Nanobody designs against a Thiorhodovibrio anti-sigma factor antagonist

Target, the anti-sigma factor antagonist from Thiorhodovibrio: MMPSNGQHLDRNTNSMDILVEKQSDALVFVIKGRLDGSTAPRLQEQLISQLAAAPVVILDCAALDYISSAGLRVLLLATKECKKAKRPFGICNLQNEVQEVFKMSGFSSIIGIFDSREQALEKLVPPA

Starting nanobody, numbered sequentially along the chain: EVQLVESGGGLVQAGGSLRLSCVASGIDISDDLMAWYRQPPGNERDWVATIFEEFIFYADSVKGRFTVSRDNAKNTLYLQMNSLEPEDTATYYCWDLDFKIWGQGTLVTVSS

All structures and effects here came from computational prediction, and real binding may differ.

1. The first design changed T to R at position 50, E to F at 53 and F to I at 55, all in CDR2. T50 had hydrogen-bonded to the backbone of target S105, E53 had formed a salt bridge with target R73, and F55 had rested on target L76, L77 and K80. The substitutions were predicted to weaken binding sharply. No reliable pose emerged, though the lost charge pair and a bulky arginine at 50 were plausible causes. The starting nanobody remained the best design so far.

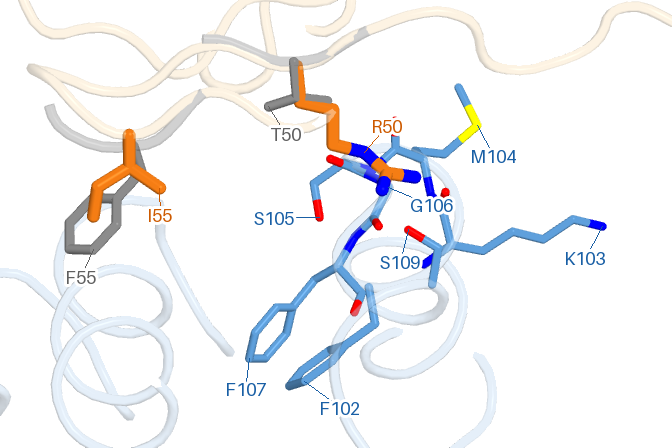
F to I at 55 and T to R at 50 near target M104, S105 and F107, with old side chains gray, new ones orange and target residues blue. Each close-up shows one of several predicted models, with close polar atoms joined by dashes; some don't hold up in repeat predictions, and the text doesn't count them.

2. The same E53 and F55 were changed again, E to D at position 53 and F to Y at 55. The modelled interface improved, and this became the best design so far. The pose shifted: D53 kept the salt bridge to target R73, and Y55 lay against target L76, F107 and I110. New hydrogen bonds joined the backbones of binder D31 and L33 to target R73 and S69, and binder W47 to the target M104 backbone. The shorter acid may have drawn the loops closer, although neither substitution was tested alone.

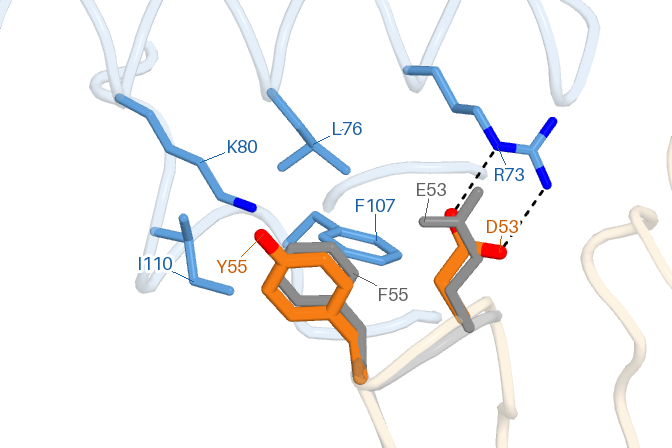
F to Y at 55 and E to D at 53, with target R73, L76, F107 and I110.

3. Next came F to D at position 57 in CDR2 and L to P at 97 in CDR3. F57 had covered target S105, G106, F107 and I110, while L97 had touched target S68 and V101. Predicted binding weakened greatly, and the pair was dropped. The nanobody could not be placed with confidence. A charge on a largely nonpolar patch is costly, and proline may have distorted CDR3.

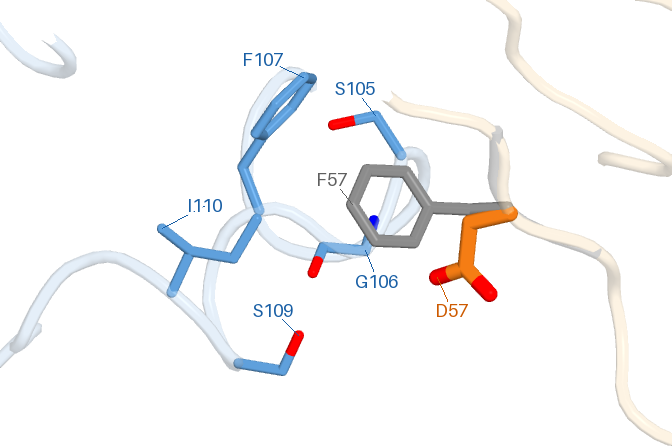
F to D at 57, with target S105, G106, F107 and I110.

4. This design changed D to E at position 32 in CDR1, which had only grazed target S69, and F to Y at 57, on the patch around target F107. The modelled interface deteriorated badly. E32 found no lasting partner, and Y57 held target F107 and I110 but left S105 and G106. The hydrogen bonds from binder L33 and W47 also disappeared. The added hydroxyl may have fitted poorly where the phenyl ring had sat.

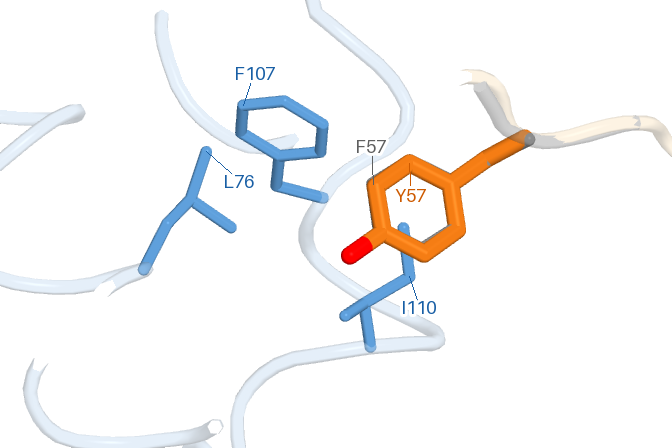
F to Y at 57, with target L76, F107 and I110.

5. Three substitutions were combined: T to R at position 50, F to Y at 57 and L to E at 97. The old residues had contacted target S105, the F107 patch and V101, respectively. A large loss of binding was predicted, with no dependable pose. Two charges had been placed at previously uncharged contacts, probably at a high cost in lost hydration.

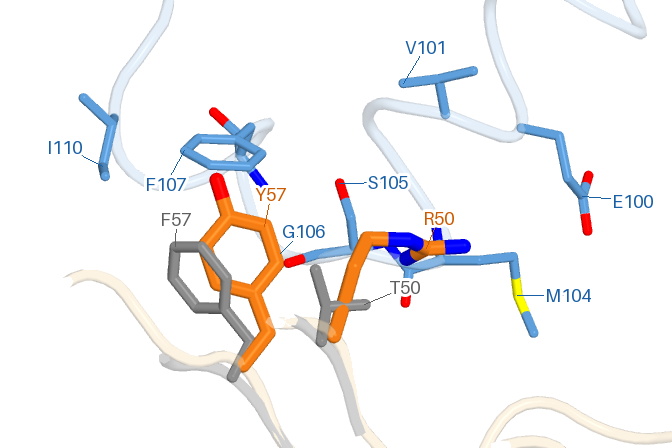
F to Y at 57 and T to R at 50, with target M104, S105, F107 and I110.

6. Within CDR2, T became I at position 50, E became P at 54 and Y became R at 55. T50 had sat against target S105, E54 had paired with target K80, and Y55 had covered target L76, F107 and I110. Binding was predicted to be much weaker. I50 still met S105, but P54 made no stable contact, R55 reached only F107, and binder D53 lost its salt bridge. Arginine was probably a poor cover for this hydrophobic surface, particularly near the target's positive R73 and K80.

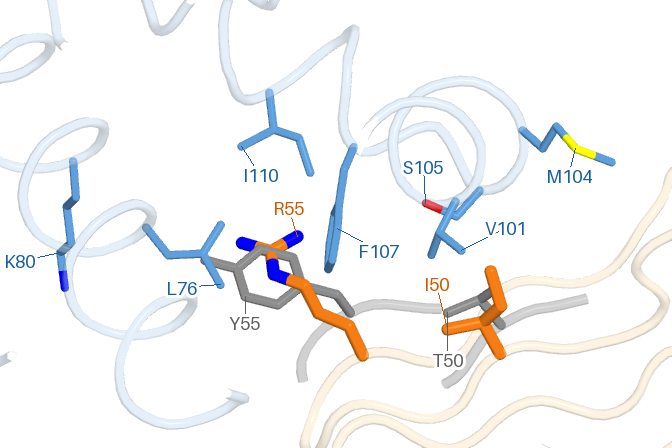
Y to R at 55 and T to I at 50, with target L76, K80, S105 and F107.

7. Two rings were replaced, F to P at position 52 and F to L at 57. F52 had contacted target S69, L72, R73, L76 and F107, and F57 the stretch from S105 to I110. The modelled interface deteriorated, though less severely than in design 6. P52 touched L76 and made a backbone hydrogen bond to R73, while L57 kept F107 and I110. Binder W47 lost target M104, and E54 lost its salt bridge. Proline may have been too short to cover the target helix.

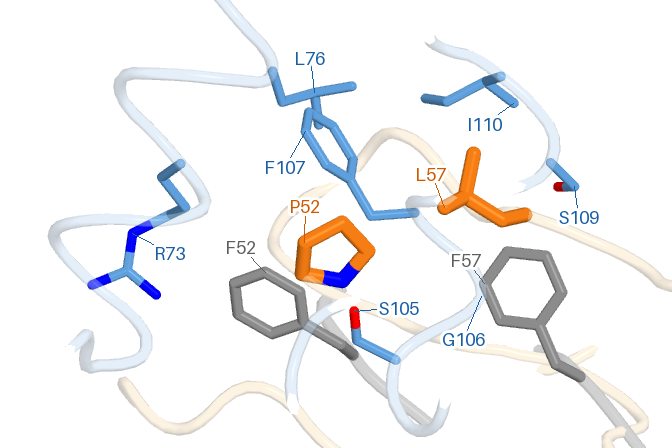
F to P at 52 and F to L at 57, with target R73, L76, F107 and I110.

8. The substitutions were D to G at position 32, at the edge of target S69, and D to P at 53, the partner of target R73. Together they were predicted to weaken binding considerably. G32 remained marginal, P53 hardly reached R73, and binder W47 came away from target M104 and S105. Removing the charge pair was a likely cause, though both changes could also have altered loop shape.

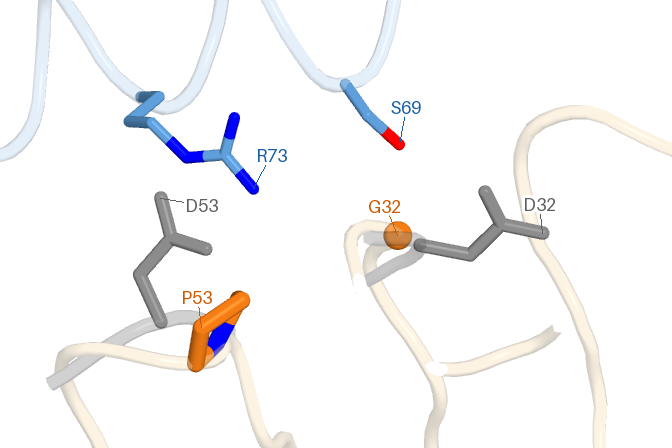
D to P at 53 and D to G at 32, with target S69 and R73.

9. Here D was changed to N at position 53, opposite target R73, and F to I at 57, over the target F107 patch. The modelled interface suffered a marked deterioration. N53 merely brushed R73, which also lost its hydrogen bond to binder D31, and I57 retained only target F107 and I110. Asparagine is about the size of aspartate but neutral, which suggested that the charge mattered, although I57 may have contributed.

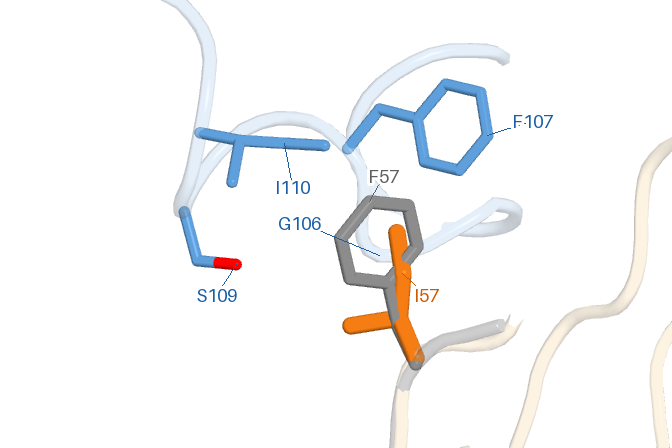
F to I at 57, with target G106, F107, S109 and I110.

10. This design carried E to W at position 54, Y to W at 55 and D to T at 98. E54 had paired with target K80, and Y55 had lain on target L76, F107 and I110. D98, in CDR3, had touched target S68 and hydrogen-bonded to Y66 and S69. Predicted binding fell steeply. The pose moved, W54 and T98 made no persistent contacts, and W55 sat on L76 and K80. Losing a polar anchor while adding two large rings probably unseated the nanobody.

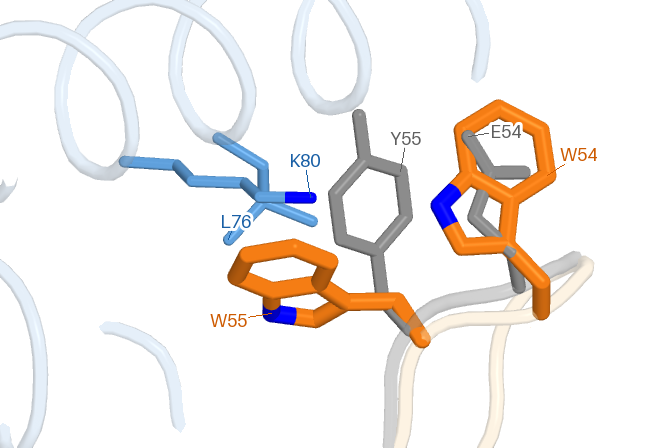
Y to W at 55 and E to W at 54, with target L76 and K80.

11. L was changed to A at position 33 in CDR1, and L to R at 97. The L33 backbone had hydrogen-bonded to target S69, and L97 had met target S68 and V101. The modelled interface deteriorated drastically, leaving no trustworthy pose. Alanine could in principle keep a backbone bond, so arginine beside nonpolar V101 was a likely suspect, though the lost bulk at 33 could also have mattered.

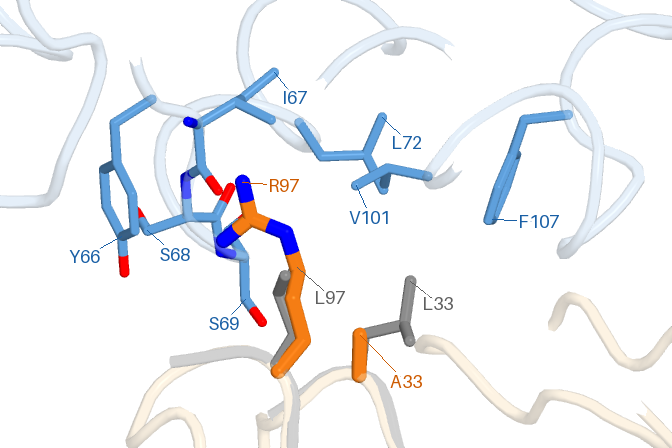
L to R at 97 and L to A at 33, with target S68, S69, L72 and V101.

12. The partners of target R73 and the F107 patch were changed to other residues, D to A at position 53 and F to Y at 57. Much weaker binding was predicted. A53 scarcely touched R73, and Y57 again lost target S105 and G106. Binder W47 left target M104, and Y55 left F107. The result fitted a preference for an acid at 53 and a fully nonpolar residue at 57, without separating the two.

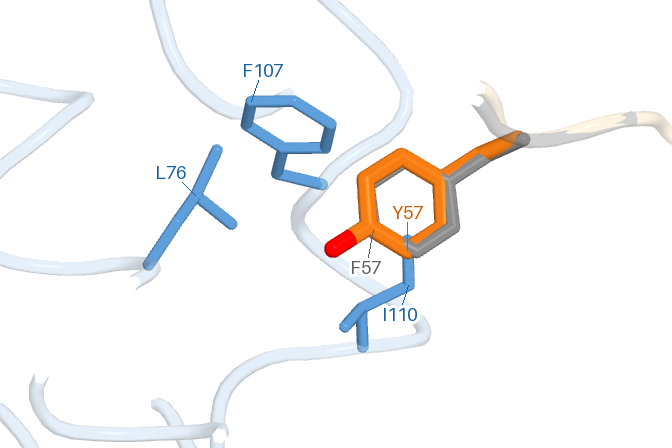
F to Y at 57, with target L76, F107 and I110.

13. E to W at position 54 and Y to W at 55, facing target K80 and L76, were now joined by D to L at 98, the hydrogen-bond partner of target Y66 and S69. The modelled interface deteriorated heavily. In a shifted pose, W55 spread over target R73, L76, L77 and K80, but W54 and L98 held nothing steadily. The hydrogen bonds from binder D31, L33 and W47 were lost, and broader packing apparently could not compensate.

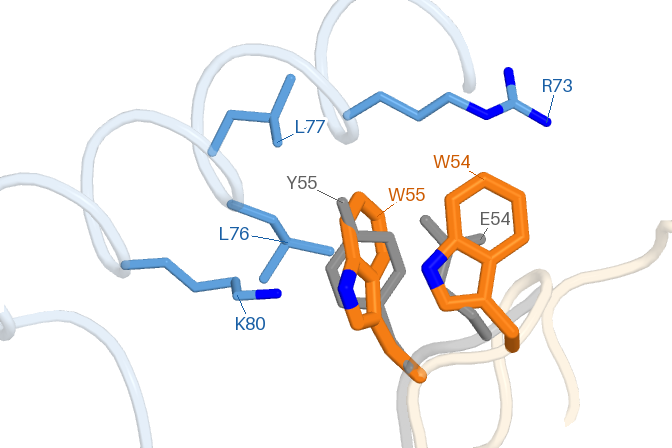
Y to W at 55 and E to W at 54, with target R73, L76, L77 and K80.

14. The design changed D to I at position 32, F to Y at 52 and F to Y at 57. D32 had skimmed target S69, F52 had spanned target S69 to L76 and reached F107, and F57 had covered the F107 patch. These were predicted to weaken binding substantially. I32 stayed peripheral. Y52 gained a hydrogen bond to the S69 backbone but lost L72, L76 and F107, while Y57 lost target S105 and G106. The new bond seemed a poor exchange for nonpolar packing.

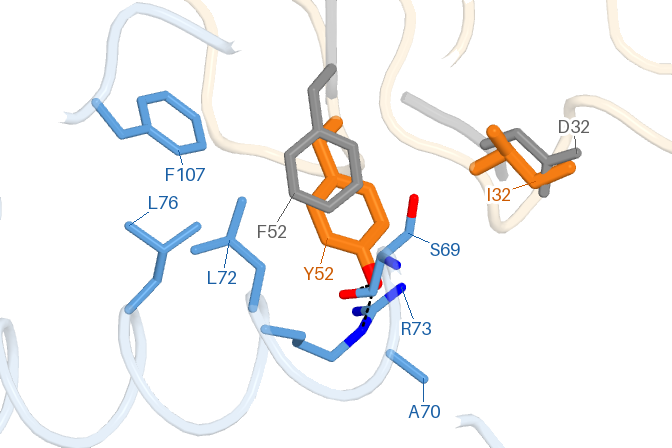
F to Y at 52 and D to I at 32, with target S69, L72, R73 and L76.

15. F became L at position 52, on the helix bearing target L72 and R73, and I became T at 56, which had no regular target contact. The pair was predicted to strengthen binding and was carried forward as the best design so far. L52 packed against target L72, R73 and L76, while T56 stayed clear. Binder D53 gained packing on R73, F57 on L76 and W95 on target M104, although W47 lost M104 and S105. Leucine may have let CDR2 settle more snugly while covering more than proline had, but an indirect effect of T56 remained possible.

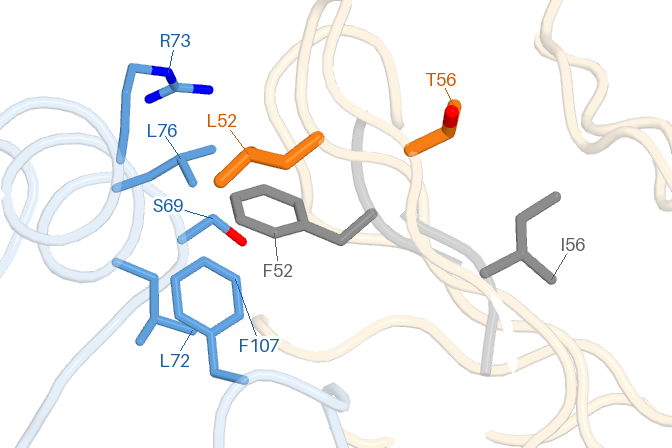
F to L at 52 and I to T at 56, with target L72, R73 and L76.

16. Next were L to Y at position 33, D to N at 53 and Y to W at 55. L33 had bonded to target S69 and touched S105 and F107, D53 had paired with target R73, and Y55 had rested on target L76 and K80. The modelled interface deteriorated sharply. Y33 added target L72 and a hydrogen bond to S105, but binder T50 lost its own bond to that residue. W55 kept only L76, and N53 touched R73 without a salt bridge, again implicating the missing charge.

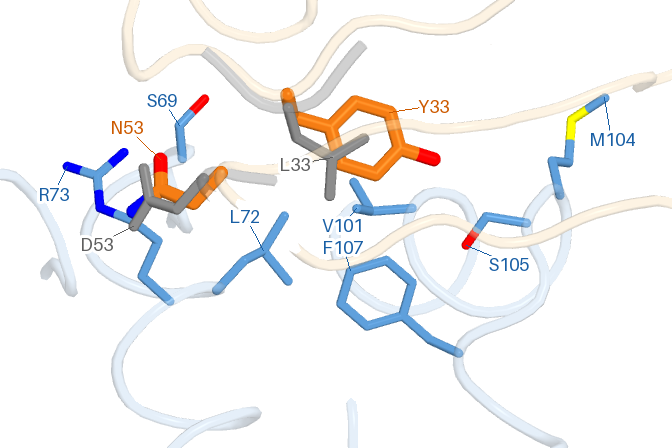
L to Y at 33 and D to N at 53, with target S69, L72, R73 and S105.

17. This design changed E to D at position 54, Y to F at 55 and F to L at 57. E54 no longer had a stable partner, Y55 had touched target L76 and K80, and F57 had covered target L76, F107 and I110. Predicted binding strengthened, and all three were kept. D54 remained free, F55 took over L76, F107 and I110, and L57 met target G106 and I110. The smaller L57 may have made room for F55. Since L57 had also appeared in design 7, its value probably depended on its neighbours.

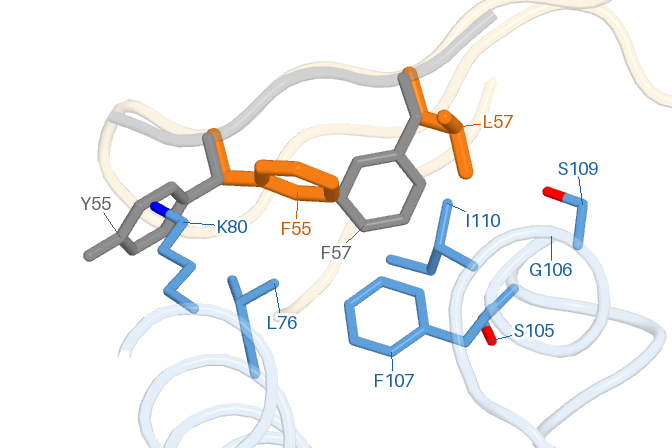
F to L at 57 and Y to F at 55, with target L76, G106, F107 and I110.

Design 17 was the best overall, with a confidently modelled interface and much stronger predicted binding than the start: EVQLVESGGGLVQAGGSLRLSCVASGIDISDDLMAWYRQPPGNERDWVATILDDFTLYADSVKGRFTVSRDNAKNTLYLQMNSLEPEDTATYYCWDLDFKIWGQGTLVTVSS

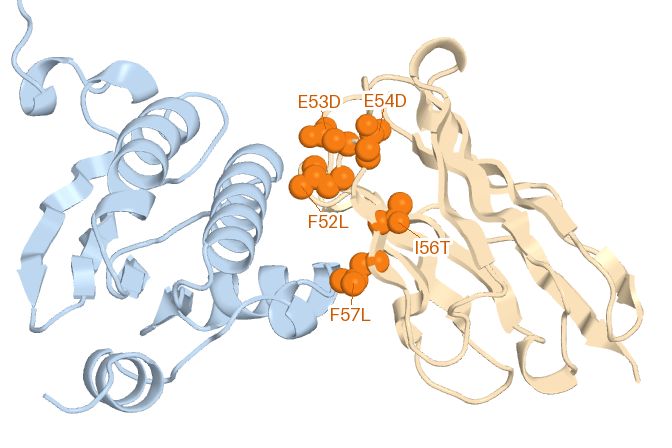
The final complex, with the target pale blue, the binder pale orange and side chains that differ from the start as orange spheres.

The predictions favored an acid at binder position 53 to pair with target R73, with nonpolar side chains around it: L52 against target L72 and R73, F55 over L76, F107 and I110, and L57 beside G106 and I110. Binder Y37, W95 and W102 packed around target M104, L97 met V101, and L33 covered S105 and F107. Hydrogen bonds came from binder D98 and the L33 backbone to target S69, from the D31 backbone to R73, and from T50 and Y37 to the backbones of S105 and M104.

The predictions disfavored designs that removed the acid at 53 or 98, put charge at 50, 55, 57 or 97, or introduced proline into the contacting loops. The same held for tyrosine at 52 or 57 and tryptophan at 55. Because substitutions always came in groups, these were patterns across designs rather than isolated effects.